# Tuning a minibinder against a Methanobacterium PH domain

A surface that mixes charged side chains, nonpolar patches and exposed loop backbone poses a chemical problem: a binder has to cover it while making up for the water that each buried polar group loses. The target here, a PH domain-containing protein from an uncultured Methanobacterium species, presented such a surface to an 88-residue minibinder.

Target sequence: MEKENLNKTDEIRKKEIANGIFRAYNVNNRLKNSTLTFQENSLLAVTDAHVLSKKREENNIPYSSIRSFKVHEQGLGKVVEIKTAAKNYKFHLFNTKAFVEFLNKKIK

Starting binder: QIPTFYIYAKTPEEFLMMGFDLLDFLKNSKNPKFKDKKLKARYDKKTLEFEVYDDDGKVLAKAEEVSEDGEYYEDENGNAVLFKIELL

The predicted pose of the binder on its target:
Amino acid sequence: MEKENLNKTDEIRKKEIANGIFRAYNVNNRLKNSTLTFQENSLLAVTDAHVLSKKREENNIPYSSIRSFKVHEQGLGKVVEIKTAAKNYKFHLFNTKAFVEFLNKKIK
Amino acid sequence: QIPTFYIYAKTPEEFLMMGFDLLDFLKNSKNPKFKDKKLKARYDKKTLEFEVYDDDGKVLAKAEEVSEDGEYYEDENGNAVLFKIELL
Repeated sequence: MEKENLNKTDEIRKKEIANGIFRAYNVNNRLKNSTLTFQENSLLAVTDAHVLSKKREENNIPYSSIRSFKVHEQGLGKVVEIKTAAKNYKFHLFNTKAFVEFLNKKIK
Repeated sequence: QIPTFYIYAKTPEEFLMMGFDLLDFLKNSKNPKFKDKKLKARYDKKTLEFEVYDDDGKVLAKAEEVSEDGEYYEDENGNAVLFKIELL
């Protein structure tokens, strides 16, 4: 019942991570949740427009546009900064190890 | 005091997924409170809390779902936040 629902949710989550789908947060100001999806040629970031908004904003980050990335220690969790020619992106994640592994595979 | 993570999620399933992300993070933590512990998780539908506990049943951390009606916690600069991290 409740245990079975938790197991199904955790299984779906693990499959998503294995397929390059991650969740990110903004921790220190207004909370903005993001879904980060590794696509064939780009990282798609779908971010809440506002903490209470049902609207979302999409940022398509071509791997070819990424000049560098850096992982910063930030309290509980980590911030991944992705630098491009146009702008810099920051994402707070719990699953930074797996995220960075995917990113390295795509920008090499 | 039990560290509490206040998570805004649009659905119960999204909340649980974020809670399991936290569990995995804590399982790999170097913090002595979590390191080398067999961490488990449970969700209490009555309290809307995701609890992380050890083999002795002691709750070591939890995540709470923030109300859709906009309960906010303020940061040190007075900005409204829905996600609060309390250090151990």

All structures and binding effects described here were inferred by computation, not observed in experiments. Each mutant was made from, and compared with, the working design, meaning the best design up to that point.

## 1. Position 21

Computed against the starting design, D to R at position 21 was strongly negative for binding. Binder D21, on helix 1, had formed a salt bridge with target R13 and rested against target F94. The mutant could not be placed reliably on the target, plausibly because a positive charge now faced R13. D21 was retained.

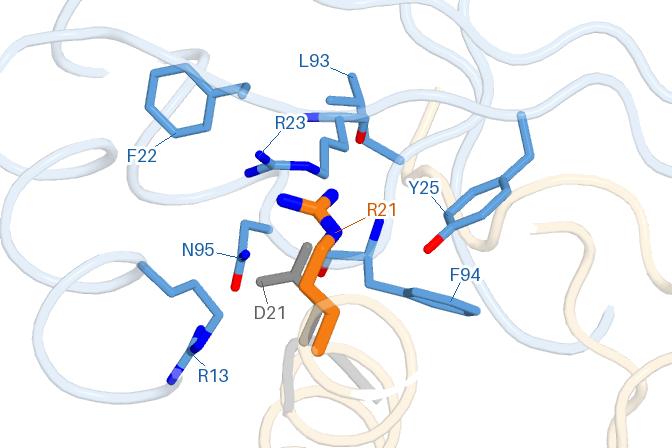
D to R at position 21, overlaid on the earlier complex, with the old side chain gray, the new one orange and target residues including R13, R23 and F94 blue. Throughout, dashed lines are the polar contacts of just the one model drawn; only those that persist from model to model count as bonds in the text.

## 2. Positions 26 and 83

L to K at position 26 with F to R at position 83 was predicted to make a much looser binder. The original side chains had only grazed target L76 and F94, respectively, and the mutant had no dependable binding arrangement. Replacing nonpolar residues with charges may have disturbed the binder's own packing. Neither mutation was kept.

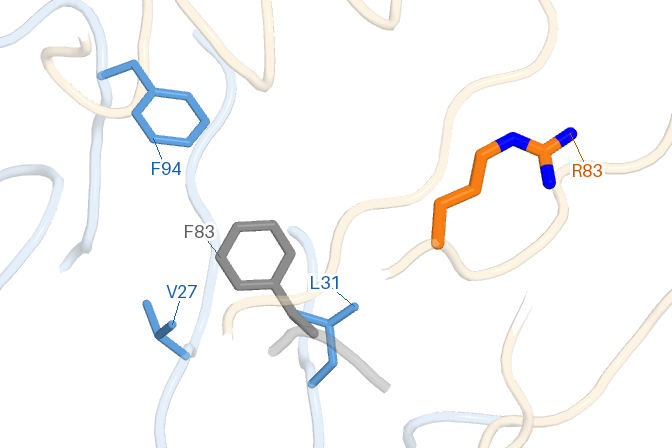
F to R at position 83, overlaid on the earlier complex, with target V27, L31 and F94.

## 3. Position 20

With F to V at position 20, predicted binding stayed about level. Binder F20 had lain against target L6, D10 and R13, whereas valine reached only D10. The binder shifted, and its F50 met target L6 as its L16 and Y43 let go. Such repacking may have offset the smaller side chain. The working design kept F20.

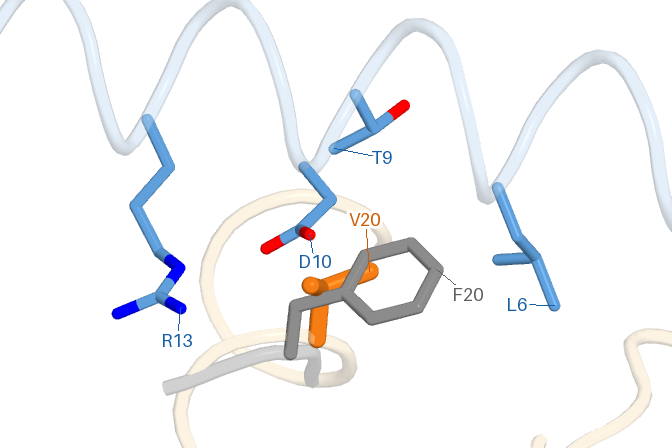
F to V at position 20, with target L6, T9, D10 and R13.

## 4. Position 68

The computed effect of E to Q at position 68 was essentially flat. This binder loop residue had brushed target L52, and glutamine made no lasting contact. A shift brought new salt bridges, from binder D21 to target R23 and binder E71 to target R30, but also put binder K10 near the similarly charged target R56. The mutation was set aside.

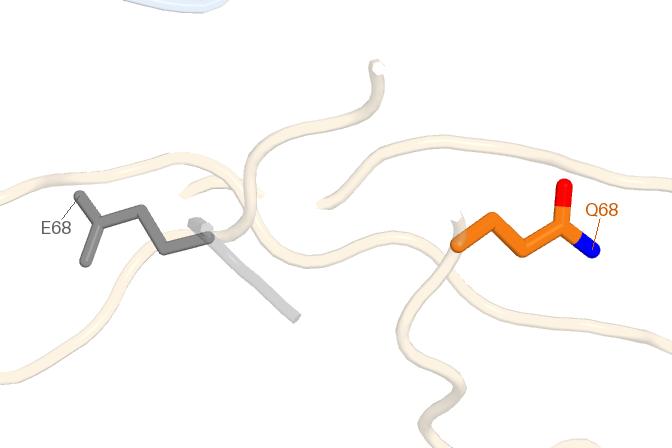
E to Q at position 68, with the old binder overlaid on the new complex and no target residue close enough to draw.

## 5. Position 25

F to Y at position 25 was predicted to make a tighter binder. The binder settled differently, but the ring kept its contacts with target L76, G77 and F94, and tyrosine added hydrogen bonds to the backbone of L76 and G77. Its hydroxyl probably satisfied exposed loop backbone without sacrificing nonpolar contact. This mutant became the working design.

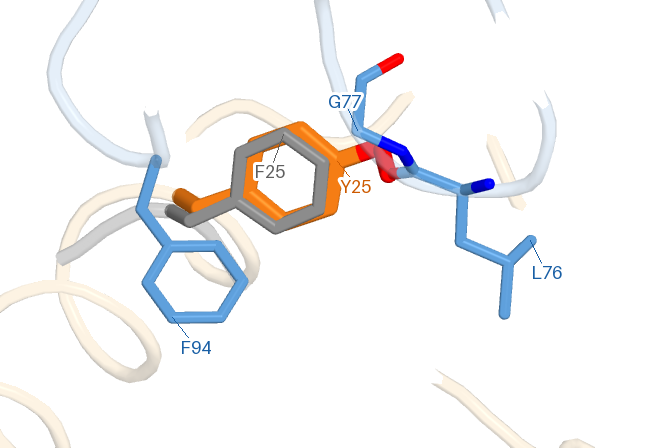
F to Y at position 25, with target L76, G77 and F94.

## 6. Position 20

With F to D at position 20, predicted binding fell sharply. The ring had covered target L6, D10 and R13, and no credible complex emerged with aspartate. A carboxylate here would presumably have given up nonpolar contact and repelled target D10, despite the nearby R13. The mutant was dropped.

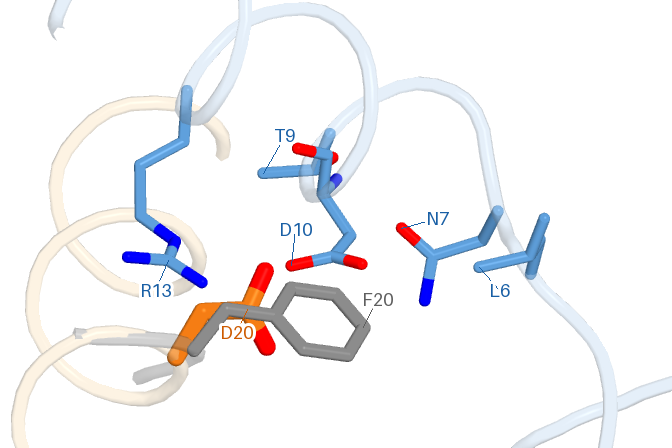
F to D at position 20, with target residues including L6, D10 and R13.

## 7. Position 20

Computed against the working design, F to G at position 20 was strongly negative for binding and was dropped. No reliable placement was found. Glycine left no side chain to cover target L6, D10 and R13, and it also tends to destabilize helices. Since valine had been tolerated, the position seemed to need some nonpolar bulk, though not necessarily a ring.

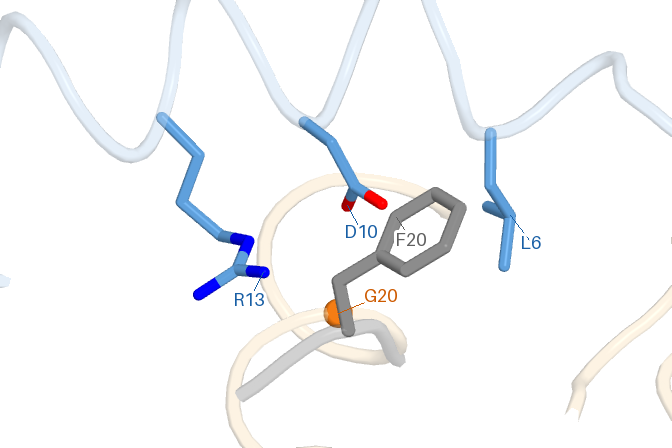
F to G at position 20, with target L6, D10 and R13.

## 8. Positions 17 and 20

M to L at position 17 with F to L at position 20 gave a tighter binder in the model. Binder L17 kept target T9 and R13 but lost I12, while binder L20 kept target D10 and R13 and traded L6 for T9. The binder moved, bringing its I7 onto target Y25 and its Y8 onto target L31, with a backbone hydrogen bond between its D21 and target N95.

Leucine favors helices and may have fitted the target's helix more comfortably, but neither mutation was tested alone. Both were carried forward.

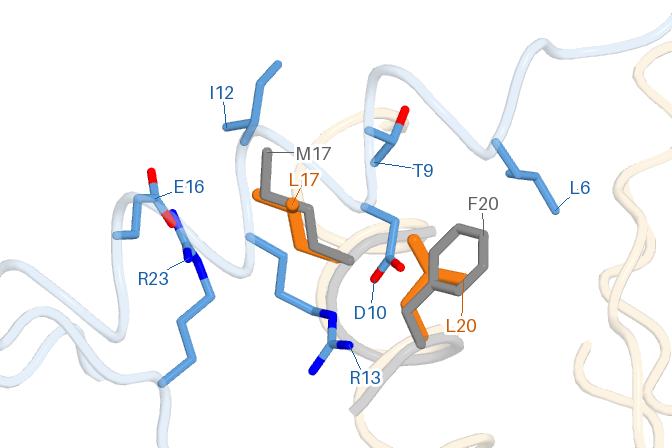
M to L at position 17 and F to L at position 20, with target residues including L6, T9, D10, I12 and R13.

## 9. Positions 44 and 87

With D to E at position 44 and L to E at position 87, predicted binding went down. Binder position 44 went from no stable contact to skimming target E2, a like charge. Position 87 lost its nonpolar contact with target L76, and the binder shifted, separating its I7 from target Y25. Either mutation could have contributed, and neither was kept.

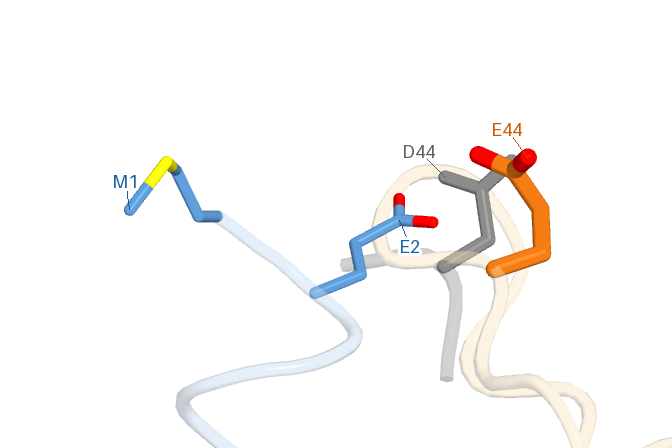
D to E at position 44, with target M1 and E2.

## 10. Positions 10 and 28

Computed together, K to R at position 10 and N to D at position 28 were strongly positive for binding. Binder R10 preserved the lysine's salt bridge to target D48 and added hydrogen bonds to the backbone of target H50, V51 and S53, despite lying near the positive target R56. Binder position 28, previously free, came lightly against target K97. The binder also shifted, so that its F5 met target V27 and N28 and its Y6 paired backbone to backbone with target N28.

Arginine can donate hydrogen bonds in several directions, which plausibly suited this loop, although its share of the gain was not isolated. Both mutations entered the working design.

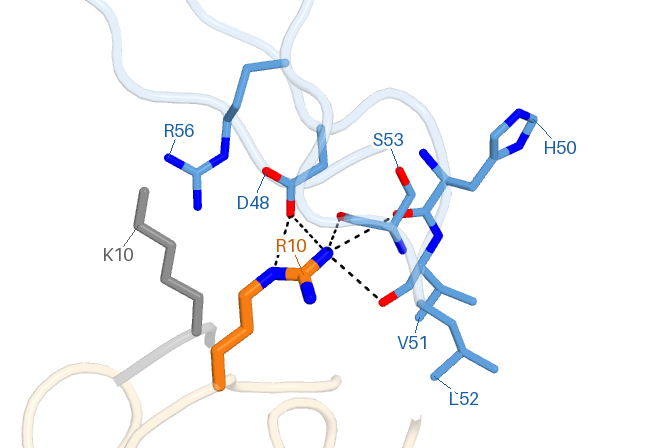
K to R at position 10, with target D48, H50, V51, L52, S53 and R56.

## 11. Position 5

F to L at position 5 was predicted to make a much looser binder. Binder F5, on strand 1, had spanned target V27 and N28 on one loop and G75 and L76 on another. Leucine reached only V27 and L76, and binder M18 lost target F94. A broad, flat ring apparently filled this gap better than a branched chain. F5 stayed.

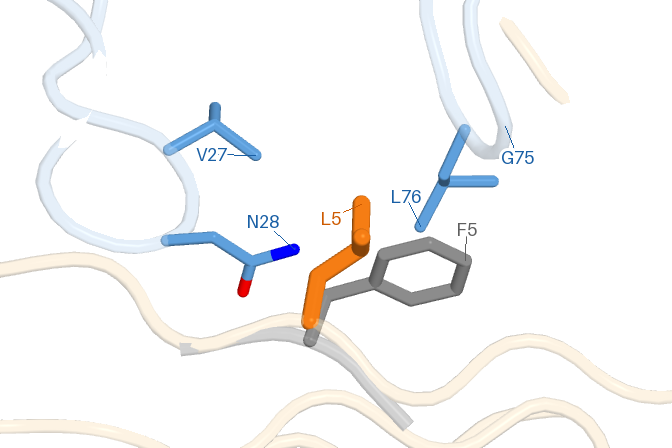
F to L at position 5, with target V27, N28, G75 and L76.

## 12. Positions 7 and 79

With I to Y at position 7 and N to E at position 79, predicted binding dropped steeply. Binder I7 had sat against target Y25, whereas tyrosine only grazed target L31. Binder position 79 lost its faint contact with target K54. Binder F5 also left target V27 and N28, and binder Y6 lost its backbone pairing, suggesting that strand 1 had been displaced. Both mutations were discarded.

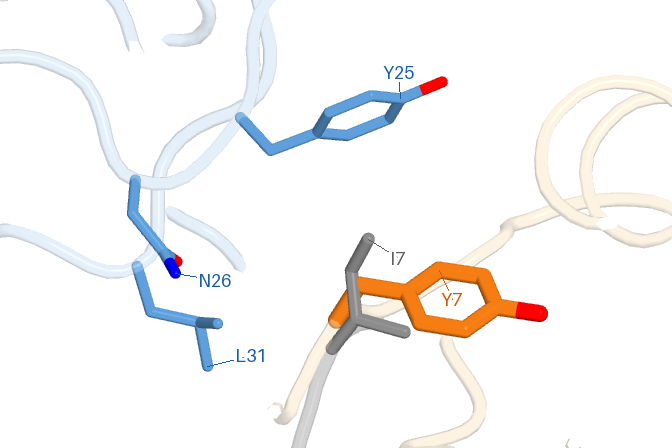
I to Y at position 7, with target Y25, N26 and L31.

## 13. Positions 6 and 43

The computed effect of Y to E at position 6 with Y to F at position 43 was strongly negative, and the pair was rejected. Binder position 6 exchanged its pairing with target N28 for a backbone hydrogen bond to target N26. Position 43 remained marginal, near target E2 and L6, and binder N77 lost target K54. Glutamate favors strands less than tyrosine does and may have unsettled the pairing, though it was not tested alone.

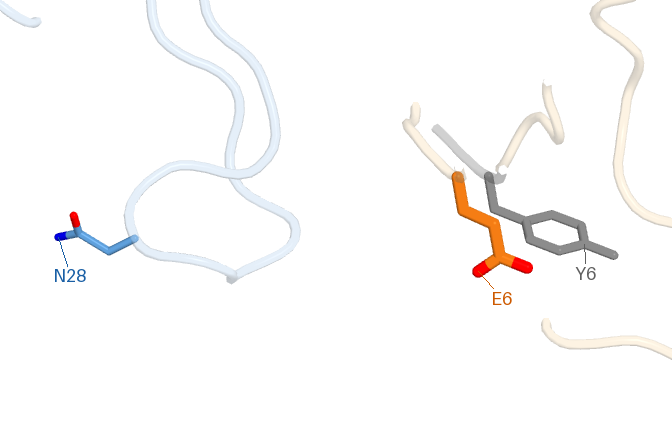
Y to E at position 6, with target N28.

## 14. Position 7

I to Y at position 7, on its own, was predicted to make a looser binder. Tyrosine still met target Y25, and binder Y8 gained contacts with target L31, K32 and N33. However, binder F5 again left target V27 and N28, and the Y6 backbone pairing broke. The larger side chain thus seemed sufficient to disturb strand 1, while the steeper loss in mutant 12 suggested an added cost from position 79. I7 was retained.

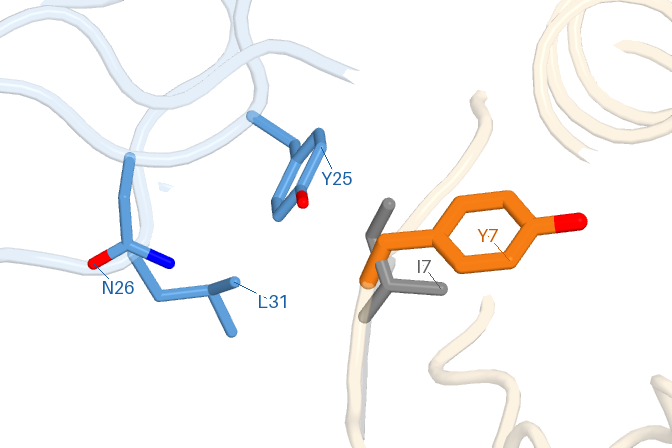
I to Y at position 7 alone, with target Y25, N26 and L31.

## 15. Position 25

With Y to E at position 25, predicted binding fell a long way. Glutamate kept target F94 and gained a salt bridge to target K78 and hydrogen bonds to the backbone of target N95 and T96. It abandoned target L76 and G77, however, and strand 1 lost contacts with target V27 and N28. The new polar bonds apparently could not replace the ring's packing. Binder Y25 stayed.

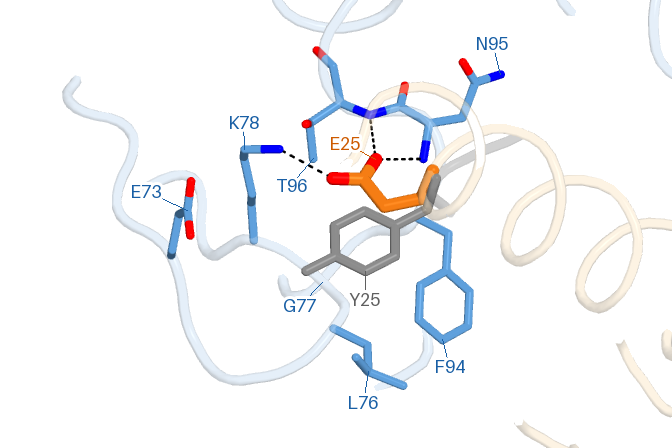
Y to E at position 25, with target residues including L76, G77, K78, F94, N95 and T96.

## 16. Positions 5 and 43

Computed against the working design, F to Y at position 5 with Y to F at position 43 was roughly flat for binding. Binder Y5 kept target V27, N28, G75 and L76, consistent with the ring being what mattered. Binder position 43 still only skimmed target E2 and L6. A new salt bridge between binder D28 and target K97 brought no evident net benefit, and the pair was not adopted.

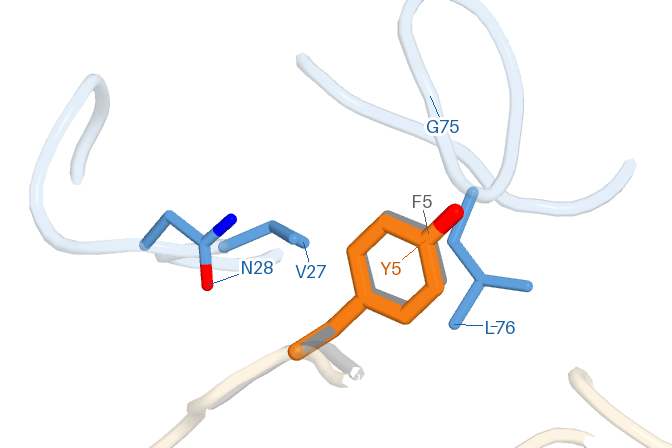
F to Y at position 5, with target V27, N28, G75 and L76.

## The resulting design

The best design was mutant 10, predicted to bind far better than the start, with a confidently modelled interface. It carried K to R at position 10, M to L at 17, F to L at 20, F to Y at 25 and N to D at 28.

Final binder: QIPTFYIYARTPEEFLLMGLDLLDYLKDSKNPKFKDKKLKARYDKKTLEFEVYDDDGKVLAKAEEVSEDGEYYEDENGNAVLFKIELL

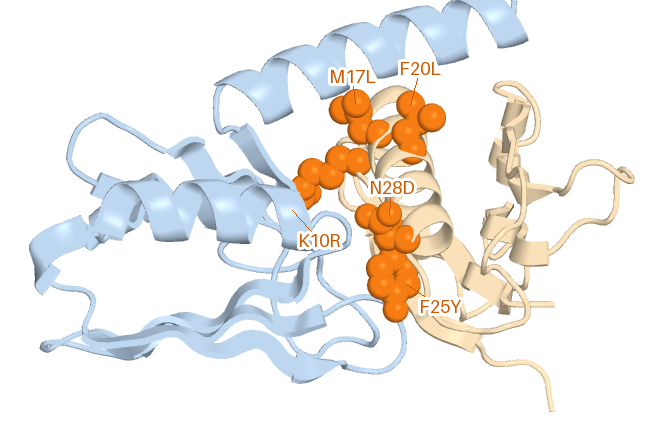
The whole final complex, with the target pale blue, the binder pale orange and side chains that differ from the start as orange spheres.

## What this target wanted from a binder

On binder helix 1, the predictions favored nonpolar side chains at 17 and 20, best as a leucine pair, against the target helix around T9 and R13. Binder D21 and the unvaried D24 met the charge of target R13. Position 25 did best with tyrosine, which combined packing against target L76 and F94 with hydrogen bonding to loop backbone.

On strand 1, they favored an aromatic ring at 5, tyrosine at 6 and isoleucine at 7, with the binder backbone paired to target N28. Arginine at 10, introduced together with aspartate at 28, engaged both target D48 and the neighboring backbone.

The predictions argued against a positive charge at binder position 21, aspartate or glycine at 20, leucine at 5, tyrosine at 7 and glutamate at 25. Charges at 6, 26, 79, 83 and 87 were also suspect, though tested only in pairs. Extra salt bridges were no guarantee of better predicted binding, particularly when ring packing or backbone pairing was lost along the way.